# Nanobody variants against a clostridial DUF3870 protein

The target is a DUF3870 domain-containing protein from Clostridia.

Target sequence: MAPTSENQEETLLITGYAKLPSTITAYRLYEVVAIAVEVNPRDGKIVDVDCTLATSVARKIVREIAWGYKLSDGIEELVQRIERRYWGSARKAIIMAFKVIYEKFVAYKQGRSFEQTEKK

Starting nanobody, numbered sequentially along the chain: EVQLVESGGGVVQPGGSLRLSCAASGFTIGLHSSYWYRQAAGIERELIASIFPDGGTHYVDSVKGRFTISRDNSENTMYLQMNSLRAEDTGLYYCATSLTPGGRFGQVWGQGTLVTVSS

The predicted pose of the binder on its target:
């Protein structure tokens, strides 16, 4: 119910990062998956997704999987969608990045700082 | 100064078709992600379709195969083609675009166009 006529509503940009350990080749550099979502601040509905995966096909499937998902419903169903549909080597990193996004959304709803939750 | 204006709503029988338009002014619609929402009486607004700058589209299951989102950059307008309409499609349809007016991340919305599906 929106009685205002200002025609603008804020959304949130939430990011999550996860490292991709190299288990096959020389120990040189861990790659990172970064995911950014635009969400409705009320229920966490994801309206757009971008990520640092190397191929446009991978980026598109991640957006397709997450689009329309409400973070207020918890993260487990989104994790299951990823497990079913993403069969690439970044699958676990993508799941971790979305879990980070979820925790930041929860912190936002509670009025808490989340800038230091990513560092371990 | 940025605006979205919906048009094309009306009364149609079940099984019929309508094409909604969303005319943008004050910005270039093809450079942003854009969305259709609908709201039935007593229910929260439902995101039903999106179109992205790369041309990709997404739909909720209840409209897949029946609704098509598209845009025409020369007219700075987004569309929703609605086929095989059902009574449950009745509601107020809004278009929205993700923008950062004044540096704040958010969505600009139109005022809505009414679609009524009834015999």
């Amino acid at each position: 119910m929106a009685p205002t006529s200002e025609n603008q509503e804020e959304t949130l940009l939430i990011t999550g990062y996860a490292k991709l350990p190299s288990t096959i080749t020389a120990y040189r550099l861990y790659e990172v998956v970064a995911i950014a979502v635009e969400v409705n601040p009320r229920d966490g509905k994801i309206v757009d997704v971008d990520c640092t995966l190397a191929t446009s096909v991978a980026r598109k499937i991640v957006r397709e999987i997450a689009w329309g998902y409400k973070l207020s419903d918890g993260i487990e169903e989104l994790v299951q969608r990823i497990e079913r549909r993403y069969w690439g080597s970044a699958r676990k990193a993508i799941i971790m990045a979305f879990k980070v996004i979820y925790e930041k959304f929860v912190a936002y709803k509670q009025g808490r700082s989340f800038e230091q939750t990513e560092k371990k | 100064e940025v605006q979205l204006v919906e048009s094309g709503g009306g009364v149609v029988q079940p099984g019929g078709s309508l094409r909604l338009s969303c005319a943008a002014s004050g910005f270039t619609i093809g450079l942003h992600s854009s969305y259709w929402y609908r709201q039935a009486a007593g229910i929260e607004r439902e995101l039903i379709a999106s179109i992205f700058p790369d041309g990709g589209t997404h739909y909720v299951d209840s409209v897949k195969g029946r609704f098509t989102i598209s845009r025409d950059n020369s007219e700075n307008t987004m569309y929703l083609q609605m086929n095989s309409l059902r009574a449950e499609d009745t509601g107020l349809y809004y278009c929205a675009t993700s923008l950062t007016p004044g540096g704040r991340f958010g969505q600009v919305w139109g005022q809505g166009t009414l679609v009524t599906v009834s015999s």

All structures and outcomes described here come from computational prediction and assessment of the interface, not from measurement.

## 1. p.Ser33Asn/p.Gly106Phe

The pair p.Ser33Asn/p.Gly106Phe is expected to reduce affinity sharply relative to the starting design, which remains the current lead. In that design, Ser33 in CDR1 hydrogen-bonds to target Asp48, and Gly106 in CDR3 uses its backbone to bond to target Thr11. The variant has no reliably predicted binding mode, and the effects of the two changes cannot be separated.

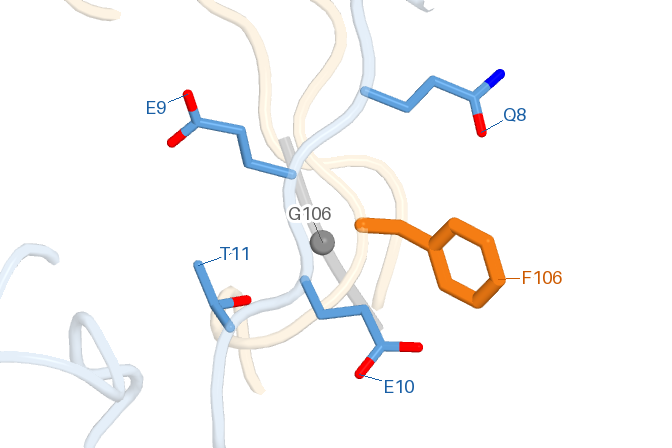
p.Gly106Phe overlaid on the current lead's pose near target Gln8 to Thr11, with the old residue gray, the new one orange and target residues blue. Here and below, any dashes link polar atoms that lie close in one sampled model; the description keeps to bonds found in a majority of the models.

## 2. p.Tyr35Phe/p.Phe52Asn/p.Asp54Pro/p.Arg104Phe

A large reduction in affinity is expected from p.Tyr35Phe/p.Phe52Asn/p.Asp54Pro/p.Arg104Phe. In the current lead, Tyr35 rests against target Val47 and Phe52 against target Asp48 and Arg63. Binder Asp54 and Arg104 form salt bridges with target Arg63 and Glu10, respectively. The variant cannot be placed with confidence, plausibly because it gives up both charges and the ring at position 52 at once.

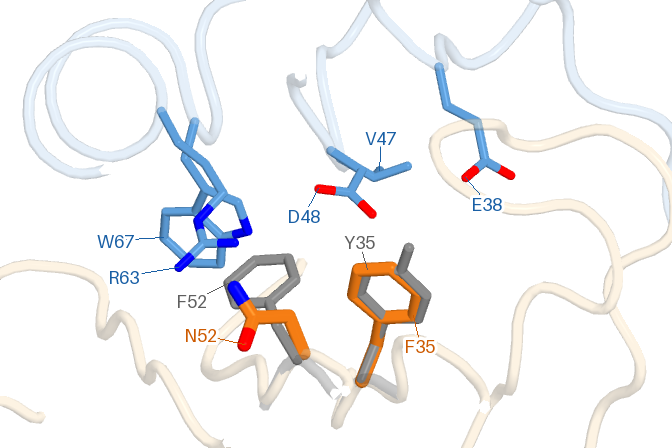
p.Phe52Asn/p.Tyr35Phe overlaid on the current lead's pose, with target Val47, Asp48, Arg63 and Trp67.

## 3. p.Ser33Ile/p.Tyr35Asn/p.Ser50Arg/p.Gly106Val

Together, p.Ser33Ile/p.Tyr35Asn/p.Ser50Arg/p.Gly106Val are expected to reduce affinity greatly. Isoleucine cannot reproduce the Ser33 hydrogen bond to target Asp48, and asparagine offers target Val47 less surface than Tyr35 does. In CDR2, a long, charged arginine replaces the small Ser50, which touches and hydrogen-bonds to target Trp67. Any of the changes could contribute, as no dependable complex emerges.

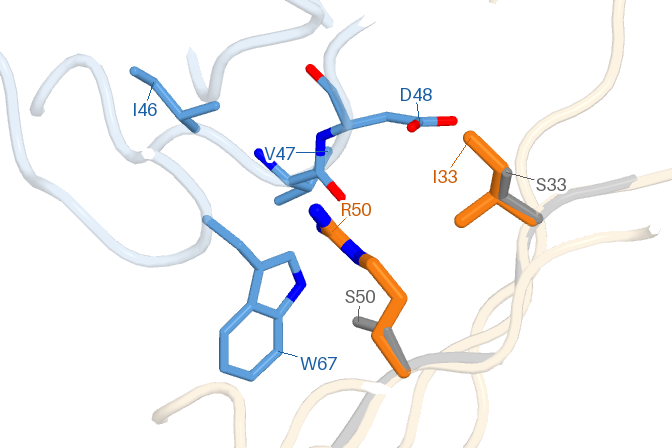
p.Ser33Ile/p.Ser50Arg superimposed on the current lead's pose, beside target Ile46, Val47, Asp48 and Trp67.

## 4. p.Arg104Gly

On its own, p.Arg104Gly is expected to reduce affinity severely. It removes the CDR3 side chain that forms a salt bridge with target Glu10, and the binder's position becomes uncertain. Positive charge probably suits this acidic strand of the target, although the flexibility of glycine may also unsettle the loop.

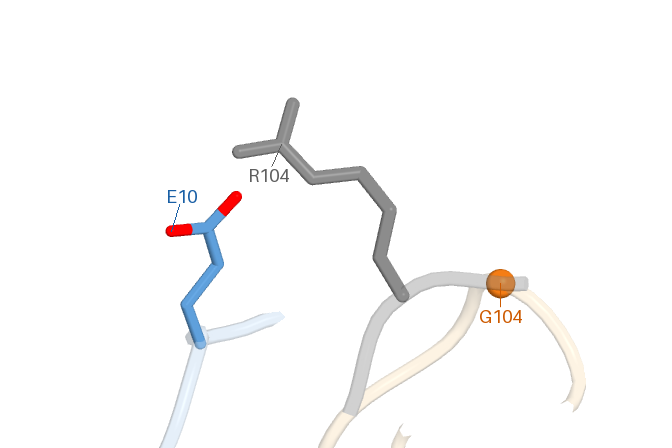
p.Arg104Gly overlaid on the current lead's pose, with target Glu10.

## 5. p.Gly106Asp

With p.Gly106Asp, expected affinity is much reduced. Binder Gly106 makes its backbone hydrogen bond to target Thr11 close to target Glu9 and Glu10. An added carboxylate may be repelled by these acidic neighbours, but there is no trustworthy model of the variant complex to confirm this.

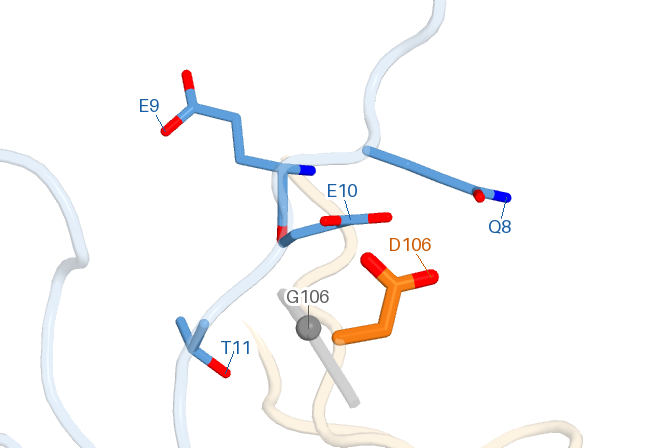
p.Gly106Asp superimposed on the current lead's pose, beside target Gln8, Glu9, Glu10 and Thr11.

## 6. p.Ser33His/p.Gly106Tyr

The combination p.Ser33His/p.Gly106Tyr is expected to reduce affinity substantially. Rings replace the small binder residues that hydrogen-bond to target Asp48 and Thr11, and the new contacts cannot be assigned reliably. As in steps 1 and 3, positions 33 and 106 change together, so neither can be singled out.

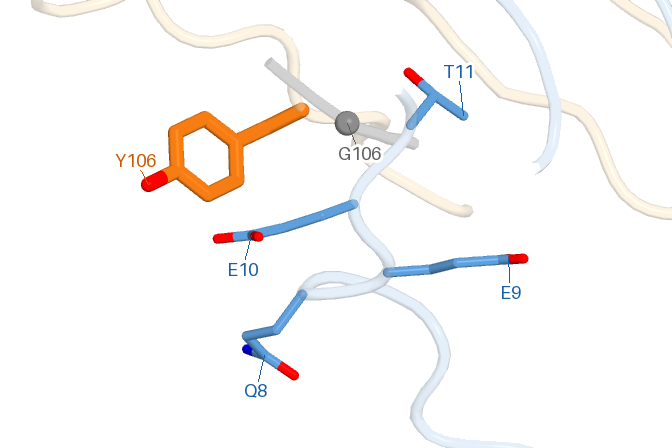
p.Gly106Tyr with target Gln8 to Thr11.

## 7. p.His58Tyr

The change p.His58Tyr is expected to leave affinity about the same. His58 in CDR2 lies against target Glu64 and Trp67. Tyrosine keeps these contacts and adds packing and a hydrogen bond with target Arg63, while binder Phe52 gains contact with target Trp67. The contacts do not explain the absence of a benefit, and the starting design stays the current lead.

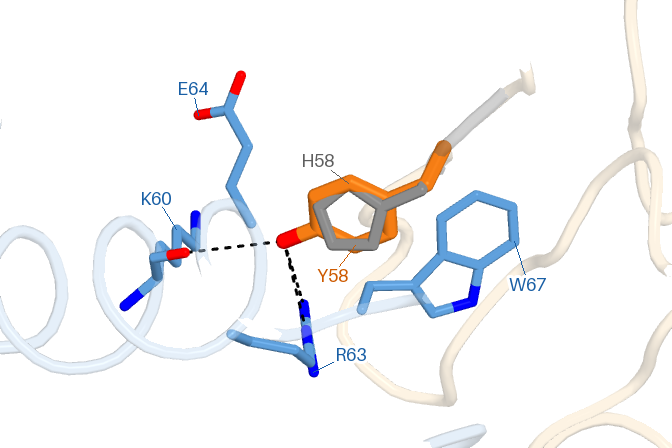
p.His58Tyr with target Lys60, Arg63, Glu64 and Trp67.

## 8. p.Ser50Glu/p.Gly106Asn

For p.Ser50Glu/p.Gly106Asn, the expectation is a steep reduction in affinity. Glutamate brings bulk and negative charge to the site where binder Ser50 meets target Trp67, not far from target Asp48. Arginine in step 3 also accompanies a large loss, which suggests that long, charged side chains fit poorly here. Both variants also alter binder position 106, however, and neither yields a credible complex.

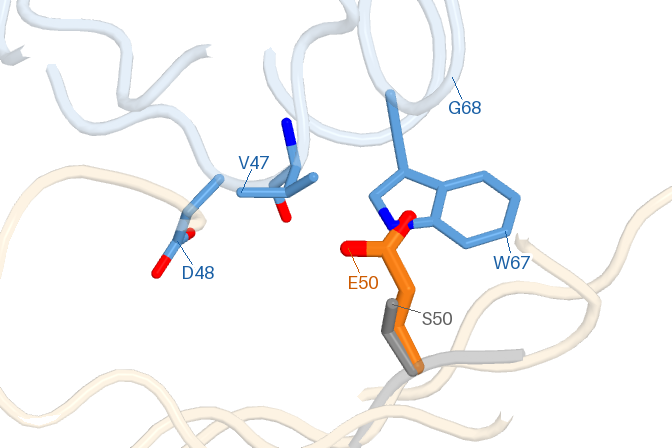
p.Ser50Glu overlaid on the current lead's pose, with target Val47, Asp48, Trp67 and Gly68.

## 9. p.Pro101Glu/p.Gly106Phe

The CDR3 pair p.Pro101Glu/p.Gly106Phe is expected to enhance affinity, and this variant becomes the current lead. Phe106 retains the backbone hydrogen bond to target Thr11 and lays its ring against target Gln8. Pro101 only grazes that glutamine, and Glu101 has no persistent target contact. Binder Phe105 loses its contact with target Glu38.

The new packing is a plausible source of the gain, though it is not isolated. Position 106 can evidently hold a large ring, which points to p.Ser33Asn as the likelier liability in step 1.

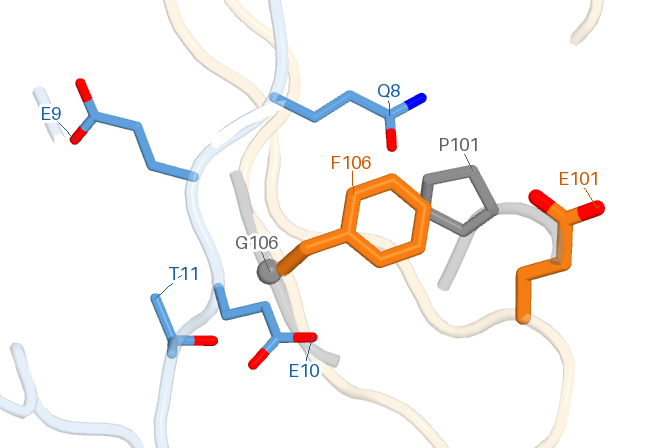
p.Pro101Glu/p.Gly106Phe with target Gln8 to Thr11.

## 10. p.Tyr35Leu/p.His58Asp/p.Tyr59Phe/p.Phe105Leu

Applied to the current lead, p.Tyr35Leu/p.His58Asp/p.Tyr59Phe/p.Phe105Leu is expected to reduce affinity sharply. Leucines replace the rings that cover target Val47 (binder Tyr35) and target Leu13 (binder Phe105). His58 sits against target Arg63, Glu64 and Trp67, where an aspartate might be repelled by the glutamate. Binder Tyr59 only brushes target Trp67. With the bound arrangement uncertain, the cause remains unresolved.

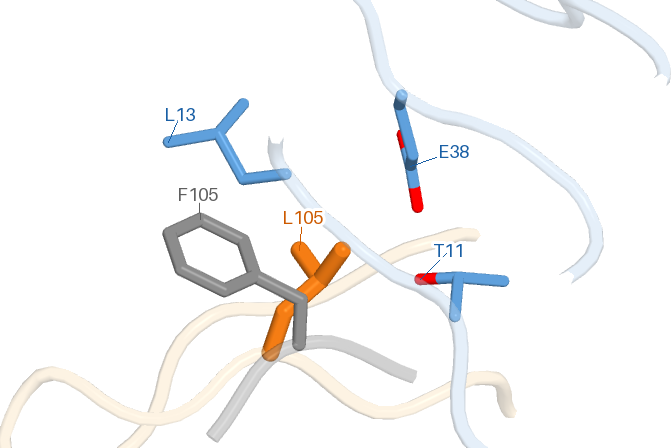
p.Phe105Leu overlaid on the current lead's pose, with target Thr11, Leu13 and Glu38.

## 11. p.Ser98Asn

The single change p.Ser98Asn is expected to reduce affinity greatly. Ser98 in CDR3 hydrogen-bonds to target Glu38. Asparagine can also donate a hydrogen bond, yet the variant finds no convincing position on the target. The site may therefore depend on the short reach and small volume of serine.

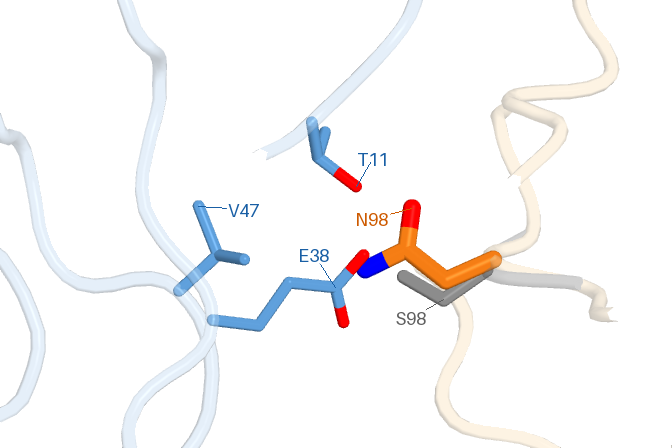
p.Ser98Asn superimposed on the current lead's pose, among target Thr11, Glu38 and Val47.

## 12. p.Tyr35Ile/p.Asp54Ser/p.Phe105Val/p.Val108Leu

Expected affinity is heavily reduced by p.Tyr35Ile/p.Asp54Ser/p.Phe105Val/p.Val108Leu. The set removes the binder's charge partner for target Arg63, replaces its rings at target Val47 and Leu13 with branched side chains, and enlarges the residue touching target Gln8. No reliable complex is predicted. Changes at Tyr35 and Asp54 recur from step 2, making both suspects without isolating either.

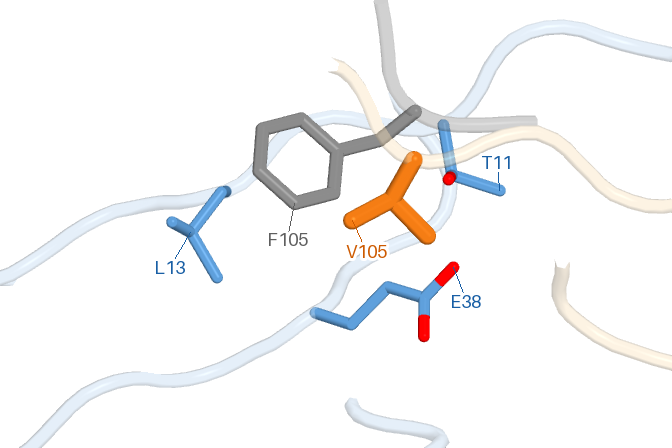
p.Phe105Val overlaid on the current lead's pose, with target Thr11, Leu13 and Glu38.

## 13. p.Pro53Ala

Enhanced affinity is expected from p.Pro53Ala, which joins the current lead. Neither proline nor alanine at this CDR2 position makes lasting contact with the target, but the adjacent Phe52 now reaches target Trp67. The effect appears indirect: releasing the proline's backbone constraint may let the neighbouring ring settle more favorably.

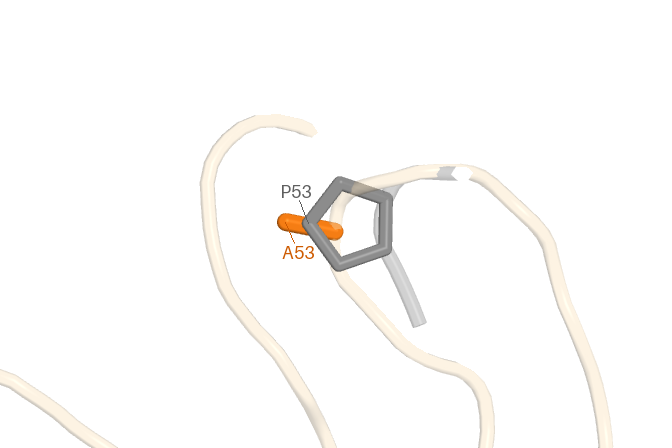
p.Pro53Ala, with no target residue near enough to be drawn.

## 14. p.Gly56Gln/p.Gln107Lys

The pair p.Gly56Gln/p.Gln107Lys is expected to reduce affinity and is not retained. Gly56 in CDR2 scarcely reaches target Arg63, whereas Gln56 hydrogen-bonds to it, touches target Lys60 and bonds to that lysine's backbone. Lys107 in CDR3 preserves the backbone pairing with target Glu9 and the contact with target Thr11.

Elsewhere, binder Arg45 loses its salt bridge to target Glu9, and binder Trp109 exchanges packing against that glutamate for a hydrogen bond. This rearrangement may outweigh the additions in CDR2.

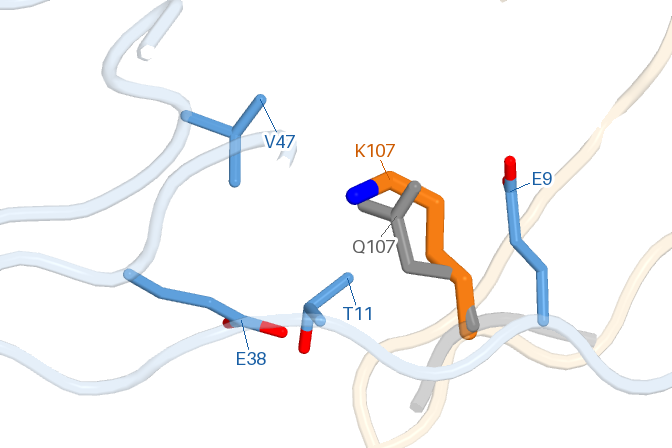
p.Gln107Lys with target Glu9, Thr11, Glu38 and Val47.

## 15. p.His58Asn/p.Glu101Arg/p.Phe105Pro/p.Gln107His

Together, p.His58Asn/p.Glu101Arg/p.Phe105Pro/p.Gln107His are expected to enhance affinity, and all four pass into the current lead. His107 keeps the glutamine's interactions with target Glu9 and Thr11, adding contact with target Val47 and a hydrogen bond to target Glu38. Arg101, unlike the glutamate it replaces, hydrogen-bonds to target Gln8, and its charge may suit that acidic segment.

Other contacts shrink. Asn58 stays against target Trp67 but gives up target Arg63 and Glu64. Pro105 loses target Leu13 while keeping the backbone bond to target Thr11, and binder Phe106 loses its own bond to that threonine. The gains at positions 101 and 107 may outweigh these losses, but no single change can be credited.

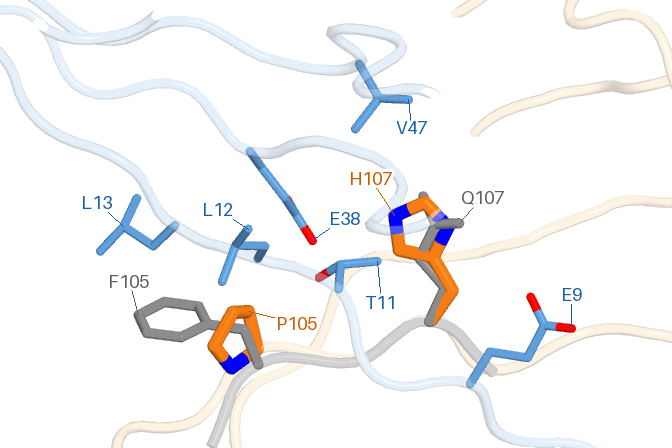
p.Gln107His/p.Phe105Pro with target Glu9, Thr11, Leu13, Glu38 and Val47.

## 16. p.Phe52Tyr

With p.Phe52Tyr, a reduction in affinity is expected, so the current lead keeps phenylalanine. Both rings lie against target Asp48 and Arg63. Tyrosine adds a hydrogen bond to the backbone of target Val47 and replaces packing against target Trp67 with a hydrogen bond. These bonds may not repay the lost nonpolar contact and the cost of stripping water from the hydroxyl.

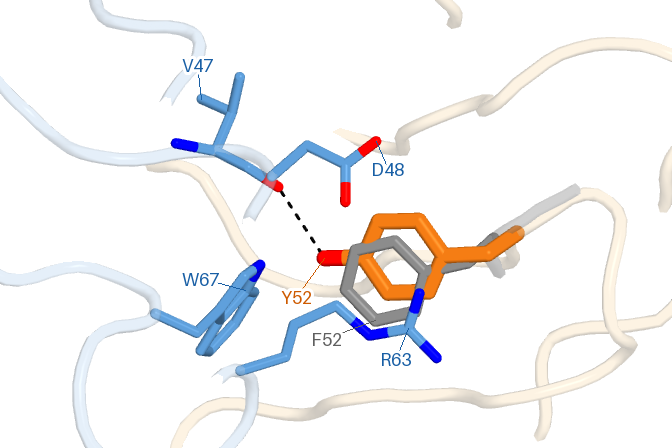
p.Phe52Tyr with target Val47, Asp48, Arg63 and Trp67.

## 17. p.Ser50Val/p.Val108Gln

Affinity is expected to be essentially unchanged by p.Ser50Val/p.Val108Gln, and the current lead stands. Val50 still touches target Trp67 but lacks the serine's hydrogen bond. In CDR3, Val108 only skims target Asn7 and Gln8, whereas Gln108 bonds to the backbone of the first and both touches and bonds to the second. Binder His107 loses its bond to target Glu38. These gains and losses may cancel.

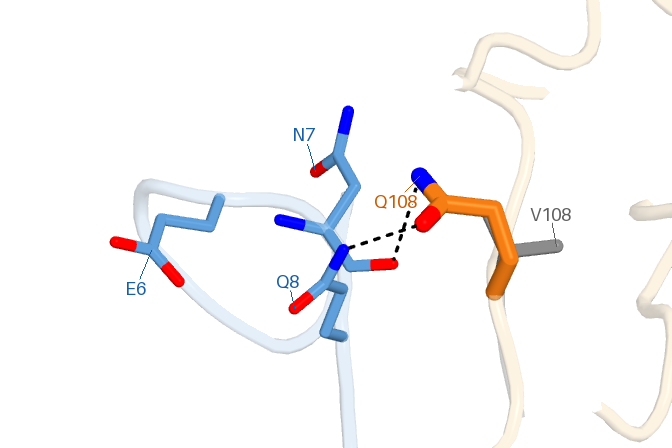
p.Val108Gln with target Glu6, Asn7 and Gln8.

## Final design and the target's preferences

The best design is that of step 15. It differs from the start by p.Pro53Ala/p.His58Asn/p.Pro101Arg/p.Phe105Pro/p.Gly106Phe/p.Gln107His, a set expected to enhance affinity greatly, and its interface is predicted with confidence.

Final sequence: EVQLVESGGGVVQPGGSLRLSCAASGFTIGLHSSYWYRQAAGIERELIASIFADGGTNYVDSVKGRFTISRDNSENTMYLQMNSLRAEDTGLYYCATSLTRGGRPFHVWGQGTLVTVSS

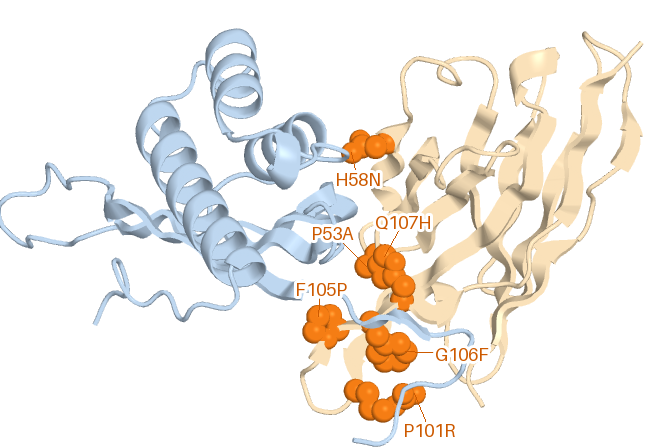
The final complex, with the target pale blue, the binder pale orange and side chains that differ from the start as orange spheres.

The predictions favor a binder whose backbone pairs with the target's Asn7 to Thr11 segment through positions 105, 107 and 109. Around this pairing, they favor arginine at 104 for target Glu10 and a small serine at 98 for target Glu38, each supported by a single change. Phe106 and Arg101 at target Gln8, and His107 reaching target Glu38 and Val47, are supported only in combinations.

Around target Val47, Asp48, Arg63 and Trp67, the favored binder offers a small hydroxyl at 33, tyrosine at 35, a compact uncharged residue at 50 and an acid at 54, all inferred from combined changes. Single changes favor phenylalanine over tyrosine at 52 and alanine over proline at 53. Binder Asn58 and the unvaried framework residues Leu47 and Val60 complete the cover of target Trp67.

The predictions disfavor aspartate at binder position 106, glycine at 104 and asparagine at 98. Less directly, they argue against enlarging Ser33, replacing Tyr35 or placing a long, charged side chain at 50. Extra hydrogen bonds alone do not reliably enhance expected affinity, particularly when existing packing or a salt bridge is lost in exchange.